# An antibody at the helix and tail of an isochorismatase-like protein

The most distinctive residue in this site was the target's very last one, an aspartate that offered both a charged side chain and the end of the backbone to a binder. The target was an isochorismatase-like domain-containing protein, and the binder was an antibody Fv. Every structure and every verdict on binding here came from computation, with no experiment behind it.

Target sequence: MAIPTISPYPMPQQGDLPENTARWTVDPERAVLLIHDMQRYFLQPFPADESPVTELVANVTLLRQRAAELAVPVVYTAQPGGMTPEQRGLLADFWGPGMTPSPEDRQVVDPIRPTEGDLVLTKWRYSAFHRTALLESMCEQGRDQLIVCGVYAHVGVMATALDAYTHDVQPFLVGDAVADFTLEYHRLALTYVAERCGMAVTTKAVLADLD

Starting Fv: VH: DVQLQESGPSLVKPSQTLSLTCSVTGDSIERGIWSWIRKFPGNRLEYMGYVVYGGITDYNPSLKSRISITRDTSKNQYYLDLNSVTTEDTATYYCANWSFAYWGQGTLVTVSA VL: DIVLTQSPATLSVTPGNSVSLSCRASQSIRRILHWYQQKSHESPRLLIKFASKSVSGIPSRFSGSGSGTDFTLSINSVETEDFGMYFCQQDRISDVTFGGGTKLEIK

Structure prediction before any mutation:
């Protein structure tokens, strides 16, 4: 229905990333790691055990583990499932009714599931800032860098990066820790962010900055 | 609580492949990052590499041409294969998680003609 | 590769006395250095993370300090169970290396 059939495509690597206009460096005292909508419903359309989903989950695992060890806040977004027509709004026109509230749809995939103490924000629209405490939480902690991973790169991920920029939060889109419907859409998100509102980086580059 | 246990042969001939199994209990290996380390005679420790979700690996560059780390999630096990061994590969081999907070007991592998 | 040099190679101590073990890195690793104890025929045991962070279940007589290139593991009032090998390890930027070890033995 709303989410298309997804064919395998190669995960972009360092040599595939666009050149960044900004020259920011991730700082473990300024950064928040956002794991965006890594729910079963959103990952199920990817062919299992193939690129890009295999690398997506592996790279998010690496990012999450290291962020936790270095006390970089880890924040998840997750759609609640079972939205009323009023809650869903215009999403219904592009995406249909969306996920159910059952764990088979709503749960973050097991390899990277939240632990106690992780912040899990209810996701309502494309931007993770919309109707959430994300910006307030970052401001209270004095953190103005957002490391963004998850799905889908040209939709919620890109919208969140642009919205971060609009709030003077430096977004780092982790280009090998996002995935999309096609390589073309994936590259669209990377190019837009790198040229207009943030940085496109690799998992290795982020880990190197954090260390 | 997570526990790791190595198993495999204690004697391997030069030029053969050294193959070890790490059995994990107390958690699923689909989560986390799982490593191999070895300790040579003389107490030198060497990190060998890890495997993570989907079989994605990263290897110590000194071993890159000879090493393979794989996993079988249905058995909750992960494996080390080290090709073309020499007597210099004689060591105690350990499996451990990423943070090295959980180690197996170790298994001595002797490479001898 | 980042080289970790541990000194002394062997340290003889009478139980009840205090000791310090040194680990030096060939380049700055900030505070990304961890300490392990290994007794004969056992696996390594994590003692200290990130230069100075305590690990649950480890006696308080073990403490760590340092940053950059120079690091120290301190053991106050050594007990007979503390004899064995001690290793430092760094994992900055996925470059995992271990020091050569210090053997702590009874005097």

Numbering runs sequentially along each chain rather than by an antibody scheme. Binder residues carry VH or VL, and residues without a prefix belong to the target.

In the starting model, VL Arg30, Ile32, Arg92 and Ile93 gathered around that terminal Asp211. VH Ile33, Tyr50, Val52, Tyr53 and Ile56 lay along a helix, covering the stretch from Thr54 to Gln65. Further along it, VL Asp91 formed a salt bridge with Arg66, and VL Phe50 rested against Glu69 and Leu70. At the edge, VH Arg31 reached a loop bearing Asp110, Pro111 and Arg113.

Each candidate was made from the baseline, the best design up to that point, and compared with it.

## The heavy chain and the helix

Predicted affinity for the VH E30D+S99P candidate went up. VH residue 30 only grazed Pro111, whether as glutamate or aspartate. In CDR-H3, VH Ser99 had scarcely reached Glu69, whereas the proline settled against it. Proline adds nonpolar surface and restricts the backbone, which may have steadied the loop, but the paired mutations could not be credited separately. Both entered the baseline.

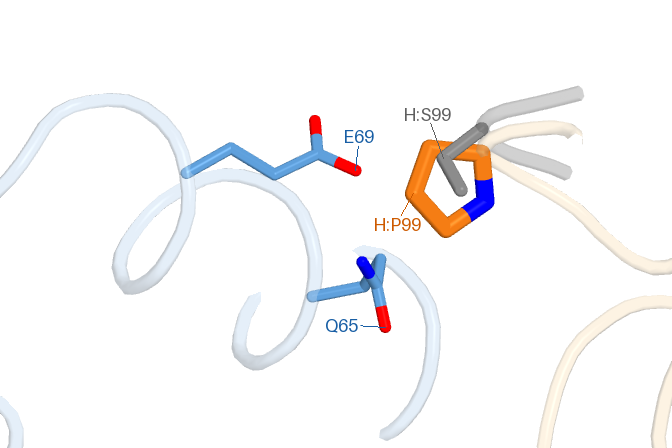
VH S99P beside Gln65 and Glu69, with the old side chain in gray, the new one in orange and target residues in blue. Dashes in these pictures mark polar contacts in a single prediction; the text counts only contacts that most of the models share.

Following VH I33F, the complex showed severely impaired binding in the prediction. VH Ile33 had fitted against Leu62 and Gln65, and with phenylalanine the Fv could not be placed with any confidence. A rigid ring was probably too bulky for a spot so close to the helix. The isoleucine stayed.

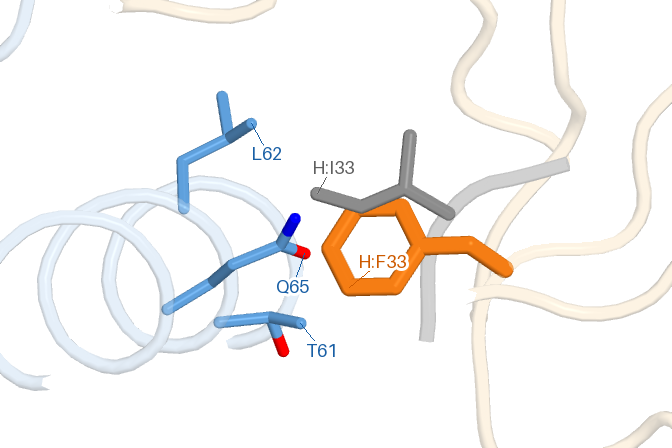
VH I33F with Thr61, Leu62 and Gln65.

The VH A101S candidate was set against the baseline, and its predicted binding was superior. Neither alanine nor serine made steady contact with the target, but nearby VH Trp98 gained a hydrogen bond to Glu69. The serine may have acted indirectly, by adjusting how CDR-H3 presented the indole NH to the carboxylate. It was carried forward.

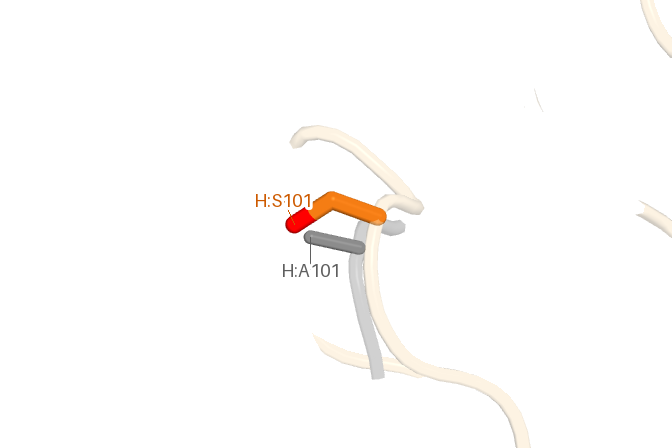
VH A101S, with no target residue near enough to be drawn.

## CDR-L3 and the Asp110 loop

Predicted affinity rose with VL I93L. Like the isoleucine, the leucine lay against Ala208 and hydrogen-bonded to Asp211 through its backbone. Across the interface, VH Ile56 picked up a contact with Glu55. Moving the side-chain branch may have let the Fv settle differently, though the local contacts did not explain the gain. The baseline now held VH E30D+S99P+A101S and VL I93L.

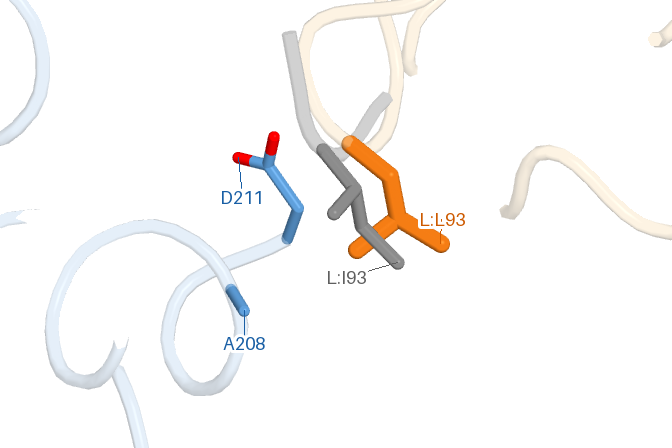
VL I93L next to Ala208 and Asp211.

With VH R31H+Y53H, modelled binding weakened. VH Arg31 had formed a salt bridge with Asp110, despite sitting near the like charge of Arg113. Histidine kept the Pro111 contact and hydrogen-bonded to Arg113, but gave up the bridge.

Meanwhile, VH Tyr53 had spanned Thr54, Val57, Ala58 and Pro111, and its smaller replacement held only Val57. VH Ile56 also lost Thr54 and Glu55. Either the missing charge pair or the reduced packing could have been responsible, and neither histidine was kept.

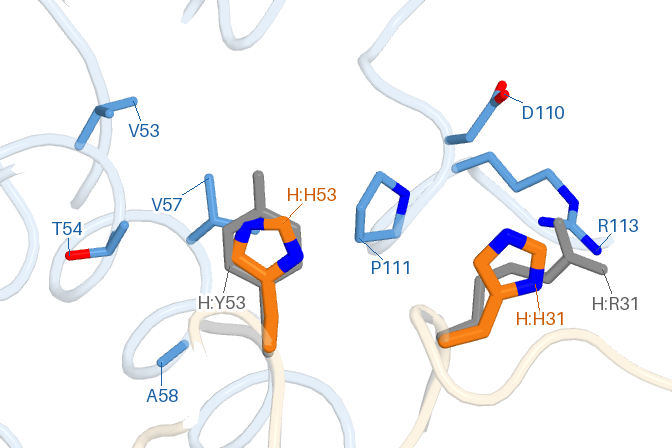
VH R31H+Y53H among Thr54, Val57, Ala58, Asp110, Pro111 and Arg113.

Compared with the baseline, VL D91F was predicted to bind far less well. VL Asp91 had held Arg66 through a salt bridge and a backbone hydrogen bond, while lying near the similarly charged Glu69. Phenylalanine merely brushed both residues. The salt bridge from VH Arg31 also disappeared, as did some VH Tyr53 packing. Pairing with Arg66 apparently mattered much more than relieving any repulsion from Glu69, so the aspartate remained.

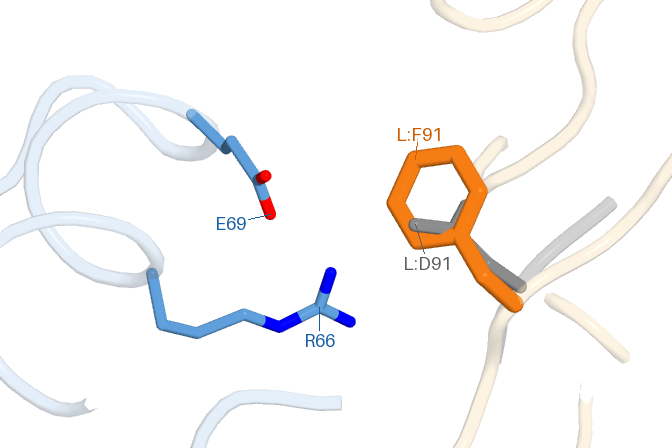
VL D91F facing Arg66 and Glu69.

## CDR-H3 and CDR-H2

Predicted affinity for VH P99N fell sharply. In the current baseline, VH Pro99 made only light contact with Gln65 and Glu69. Asparagine retained a faint touch on Glu69, and VH Tyr53 slipped off Thr54. Such small contact changes hardly accounted for the drop, which suggested that proline served mainly to shape the loop. It was retained.

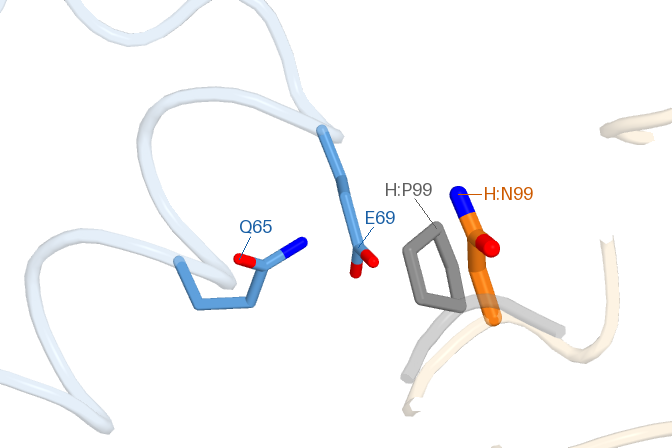
VH P99N near Gln65 and Glu69.

Following VH D30R+Y50F, the complex showed impaired predicted binding. VH residue 30 still just skimmed Pro111, and VH Phe50 leaned on Leu62 as the tyrosine had, so the contacts offered no explanation. The charge reversal might have been unwelcome beside VH Arg31 and the target's Arg113, but the lost hydroxyl could not be ruled out. The pair was dropped.

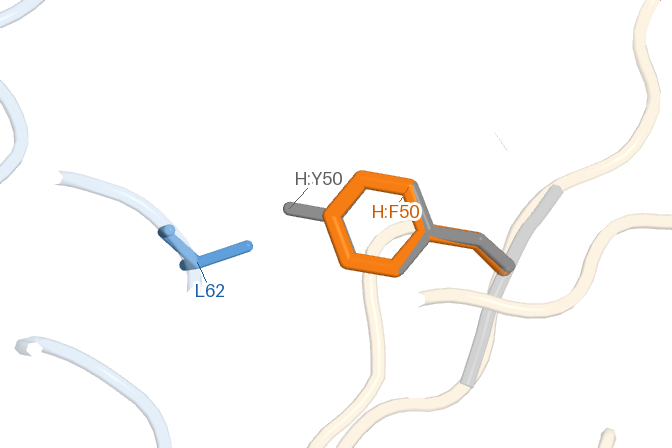
VH Y50F against Leu62.

Set against the baseline, VH Y53H+G54Q was far inferior in computed binding. Histidine kept Val57 and Pro111 but lacked the tyrosine's contacts with Thr54 and Ala58. Where VH Gly54 had hardly met Thr54, glutamine pressed against it and hydrogen-bonded to Asp49.

Elsewhere, VH Arg31 lost its salt bridge and VH Trp98 its hydrogen bond. The new contacts may have come at the price of shifting the Fv, although the blame could not be assigned to one mutation. Both were discarded.

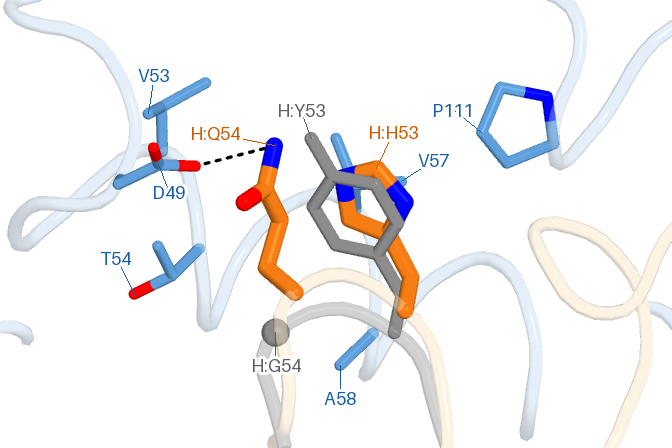
VH Y53H+G54Q with Asp49, Thr54, Val57, Ala58 and Pro111.

Predicted affinity dropped steeply for VH Y53R, and no reliable bound arrangement emerged. The tyrosine had covered a largely nonpolar patch formed by Thr54, Val57, Ala58 and Pro111, a poor home for a flexible, charged side chain. Together with the histidine candidates, this suggested that the patch suited a large, uncharged ring. The baseline kept its tyrosine.

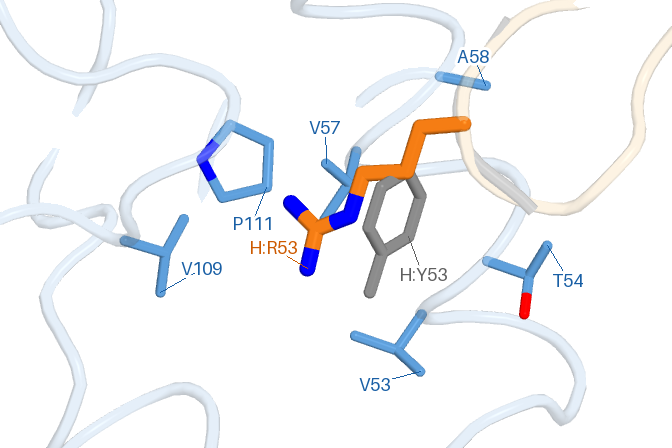
VH Y53R laid onto the baseline pose, near Thr54, Val57, Ala58 and Pro111.

## The light chain and the ends of the site

After VL R92N, modelled binding was greatly impaired. VL Arg92 had lain along Asp211 and hydrogen-bonded to its backbone, whereas asparagine scarcely reached it. VL Leu93 gained a contact with Leu207, but VH Tyr53 lost Thr54 and VH Ile56 lost Glu55. Arginine's length and positive charge both seemed suited to the acidic end of the chain, and it stayed.

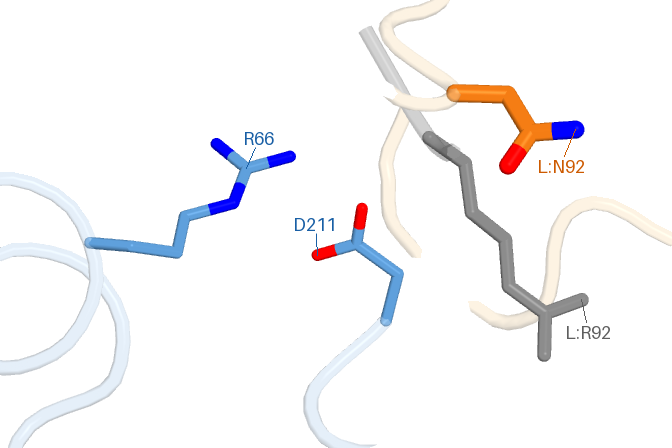
VL R92N with Arg66 and Asp211.

The VH P99N + VL F50M candidate was inferior to the baseline in predicted binding. The asparagine again only grazed Glu69. Methionine kept the Leu70 contact of VL Phe50 but lost Glu69, perhaps because a narrow chain covers less surface than a ring. Still, the setback was smaller than with VH P99N alone, so it gave no evidence that methionine itself was harmful. Neither mutation was adopted.

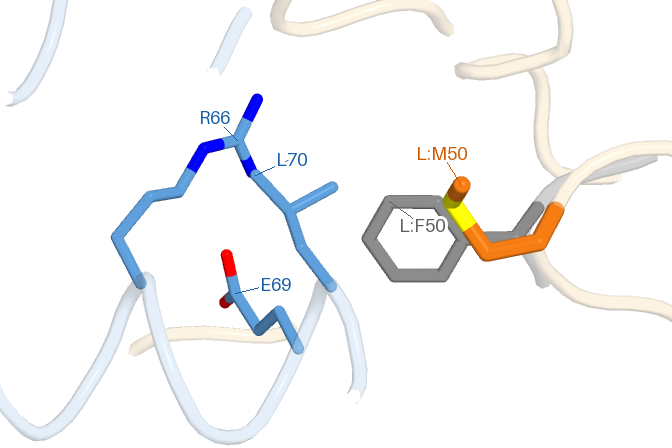
VL F50M beside Arg66, Glu69 and Leu70.

Predicted affinity for VH G54R went down by a wide margin. The glycine had sat just at the edge of Thr54, and the arginine variant yielded no trustworthy pose, even with acidic Asp49 and Glu50 in the vicinity. As with the earlier glutamine, a long side chain may have crowded the site or strained a turn that relied on glycine's backbone freedom. Glycine was kept.

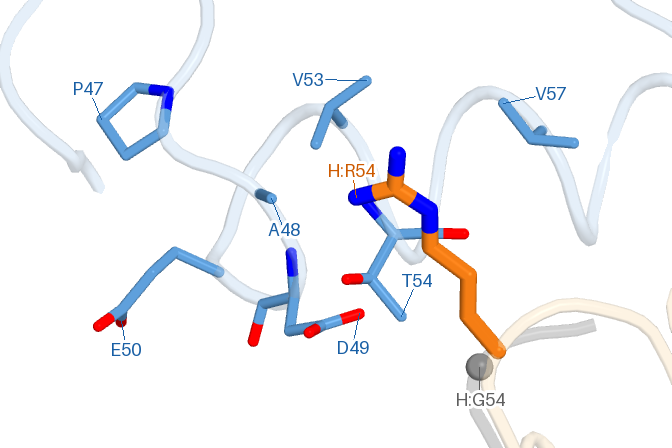
VH G54R laid onto the baseline pose, near Asp49, Glu50, Val53 and Thr54.

Following VH Y50A + VL R30L, predicted binding was much poorer, and the complex could not be modelled confidently. Alanine removed the ring that had met Leu62. Leucine removed the guanidinium of VL Arg30, a residue that had rested on Asp211 and hydrogen-bonded to its backbone. Losing that polar grip was a plausible cause, but the mutations were not tested apart. The baseline stood.

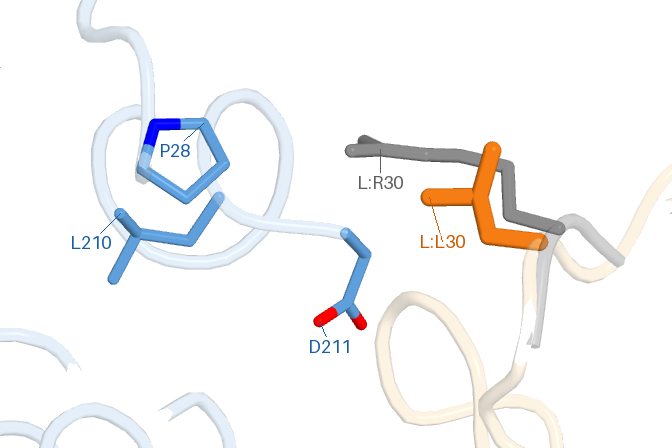
VL R30L laid onto the baseline pose, with Pro28, Leu210 and Asp211.

## The helix from Leu62 to Leu70

When VH Y50R was set against the baseline, its predicted binding was about the same. Arginine made only glancing contact with Leu62, where the tyrosine had made a fuller one. An aromatic ring was therefore apparently not essential here. This also made VH D30R and VL R30L more suspect in their earlier pairings, without proving either harmful. With no gain, the tyrosine stayed.

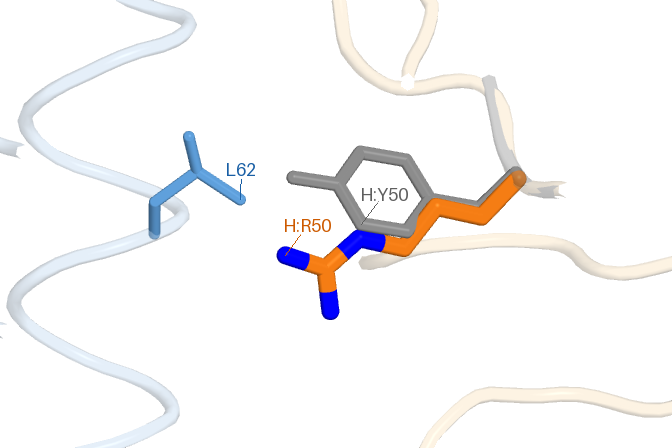
VH Y50R next to Leu62.

Predicted affinity for VH W98R declined sharply. VH Trp98 had lain against Gln65 and hydrogen-bonded to Glu69. Arginine made a salt bridge with Glu69, but lost the Gln65 packing and brought positive charge close to Arg66. VH Arg31 and Tyr53 also shed contacts, and VL Arg92 lost its hydrogen bond to Asp211. A neutral hydrogen-bond donor seemed the better match for a surface carrying both charges, and tryptophan was retained.

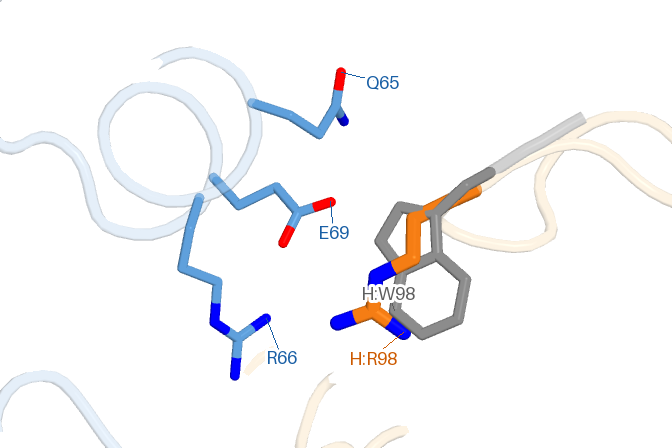
VH W98R among Gln65, Arg66 and Glu69.

Following VH I33V + VL F50Y, the complex showed heavily impaired binding in the model. Valine, shorter by a carbon, only brushed Leu62 and Gln65, which the isoleucine had engaged. VL Tyr50 kept Glu69 and Leu70 while adding packing and a hydrogen bond to Arg66.

Elsewhere, VH Trp98 traded its Glu69 hydrogen bond for a backbone one to Gln65, VL Arg30 gained one to the Asp209 backbone, and VH Tyr53 lost Thr54. The extra hydrogen bonds may simply have reflected a shifted, looser fit. Neither mutation was isolated, and neither was kept.

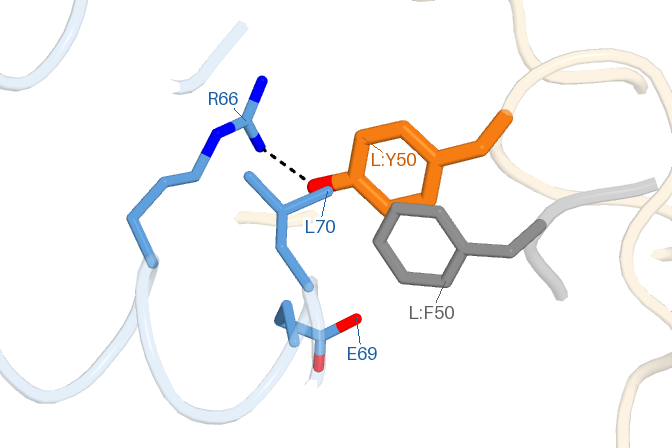
VL F50Y with Arg66, Glu69 and Leu70.

## The whole interface

The best design overall carried VH E30D+S99P+A101S and VL I93L. Its interface was modelled with confidence, and it was predicted to bind far better than the starting Fv.

Final Fv: VH: DVQLQESGPSLVKPSQTLSLTCSVTGDSIDRGIWSWIRKFPGNRLEYMGYVVYGGITDYNPSLKSRISITRDTSKNQYYLDLNSVTTEDTATYYCANWPFSYWGQGTLVTVSA VL: DIVLTQSPATLSVTPGNSVSLSCRASQSIRRILHWYQQKSHESPRLLIKFASKSVSGIPSRFSGSGSGTDFTLSINSVETEDFGMYFCQQDRLSDVTFGGGTKLEIK

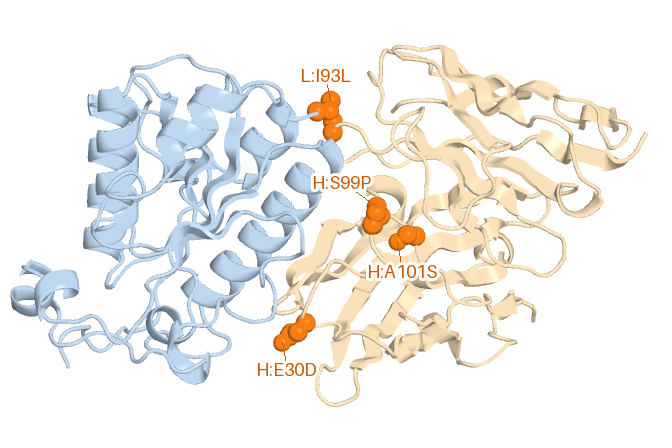
The final complex, with the target in pale blue, the binder in pale orange and side chains that differ from the start as orange spheres.

The predictions favored a light chain with a long, positive side chain at VL 92 for Asp211, probably another at VL 30, and leucine at VL 93 beside Ala208. They favored an acid at VL 91 to pair with Arg66, and a neutral indole at VH 98 to cover Gln65 and bond to Glu69. Nearby, VH Pro99 and Ser101 seemed to support that arrangement.

Along the helix, the preferred side chains were a mid-sized aliphatic one at VH 33, tyrosine at VH 53 and none at VH 54. Evidence for VH Asp30, VH Arg31 and VL Phe50 came only from paired mutations, while VH 50 tolerated arginine. The changes to avoid were added bulk at VH 33 or 54, arginine in place of the rings at VH 53 or 98, and loss of the charged partners for Arg66 and Asp211. The predicted gains came from modest mutations that left those contacts intact.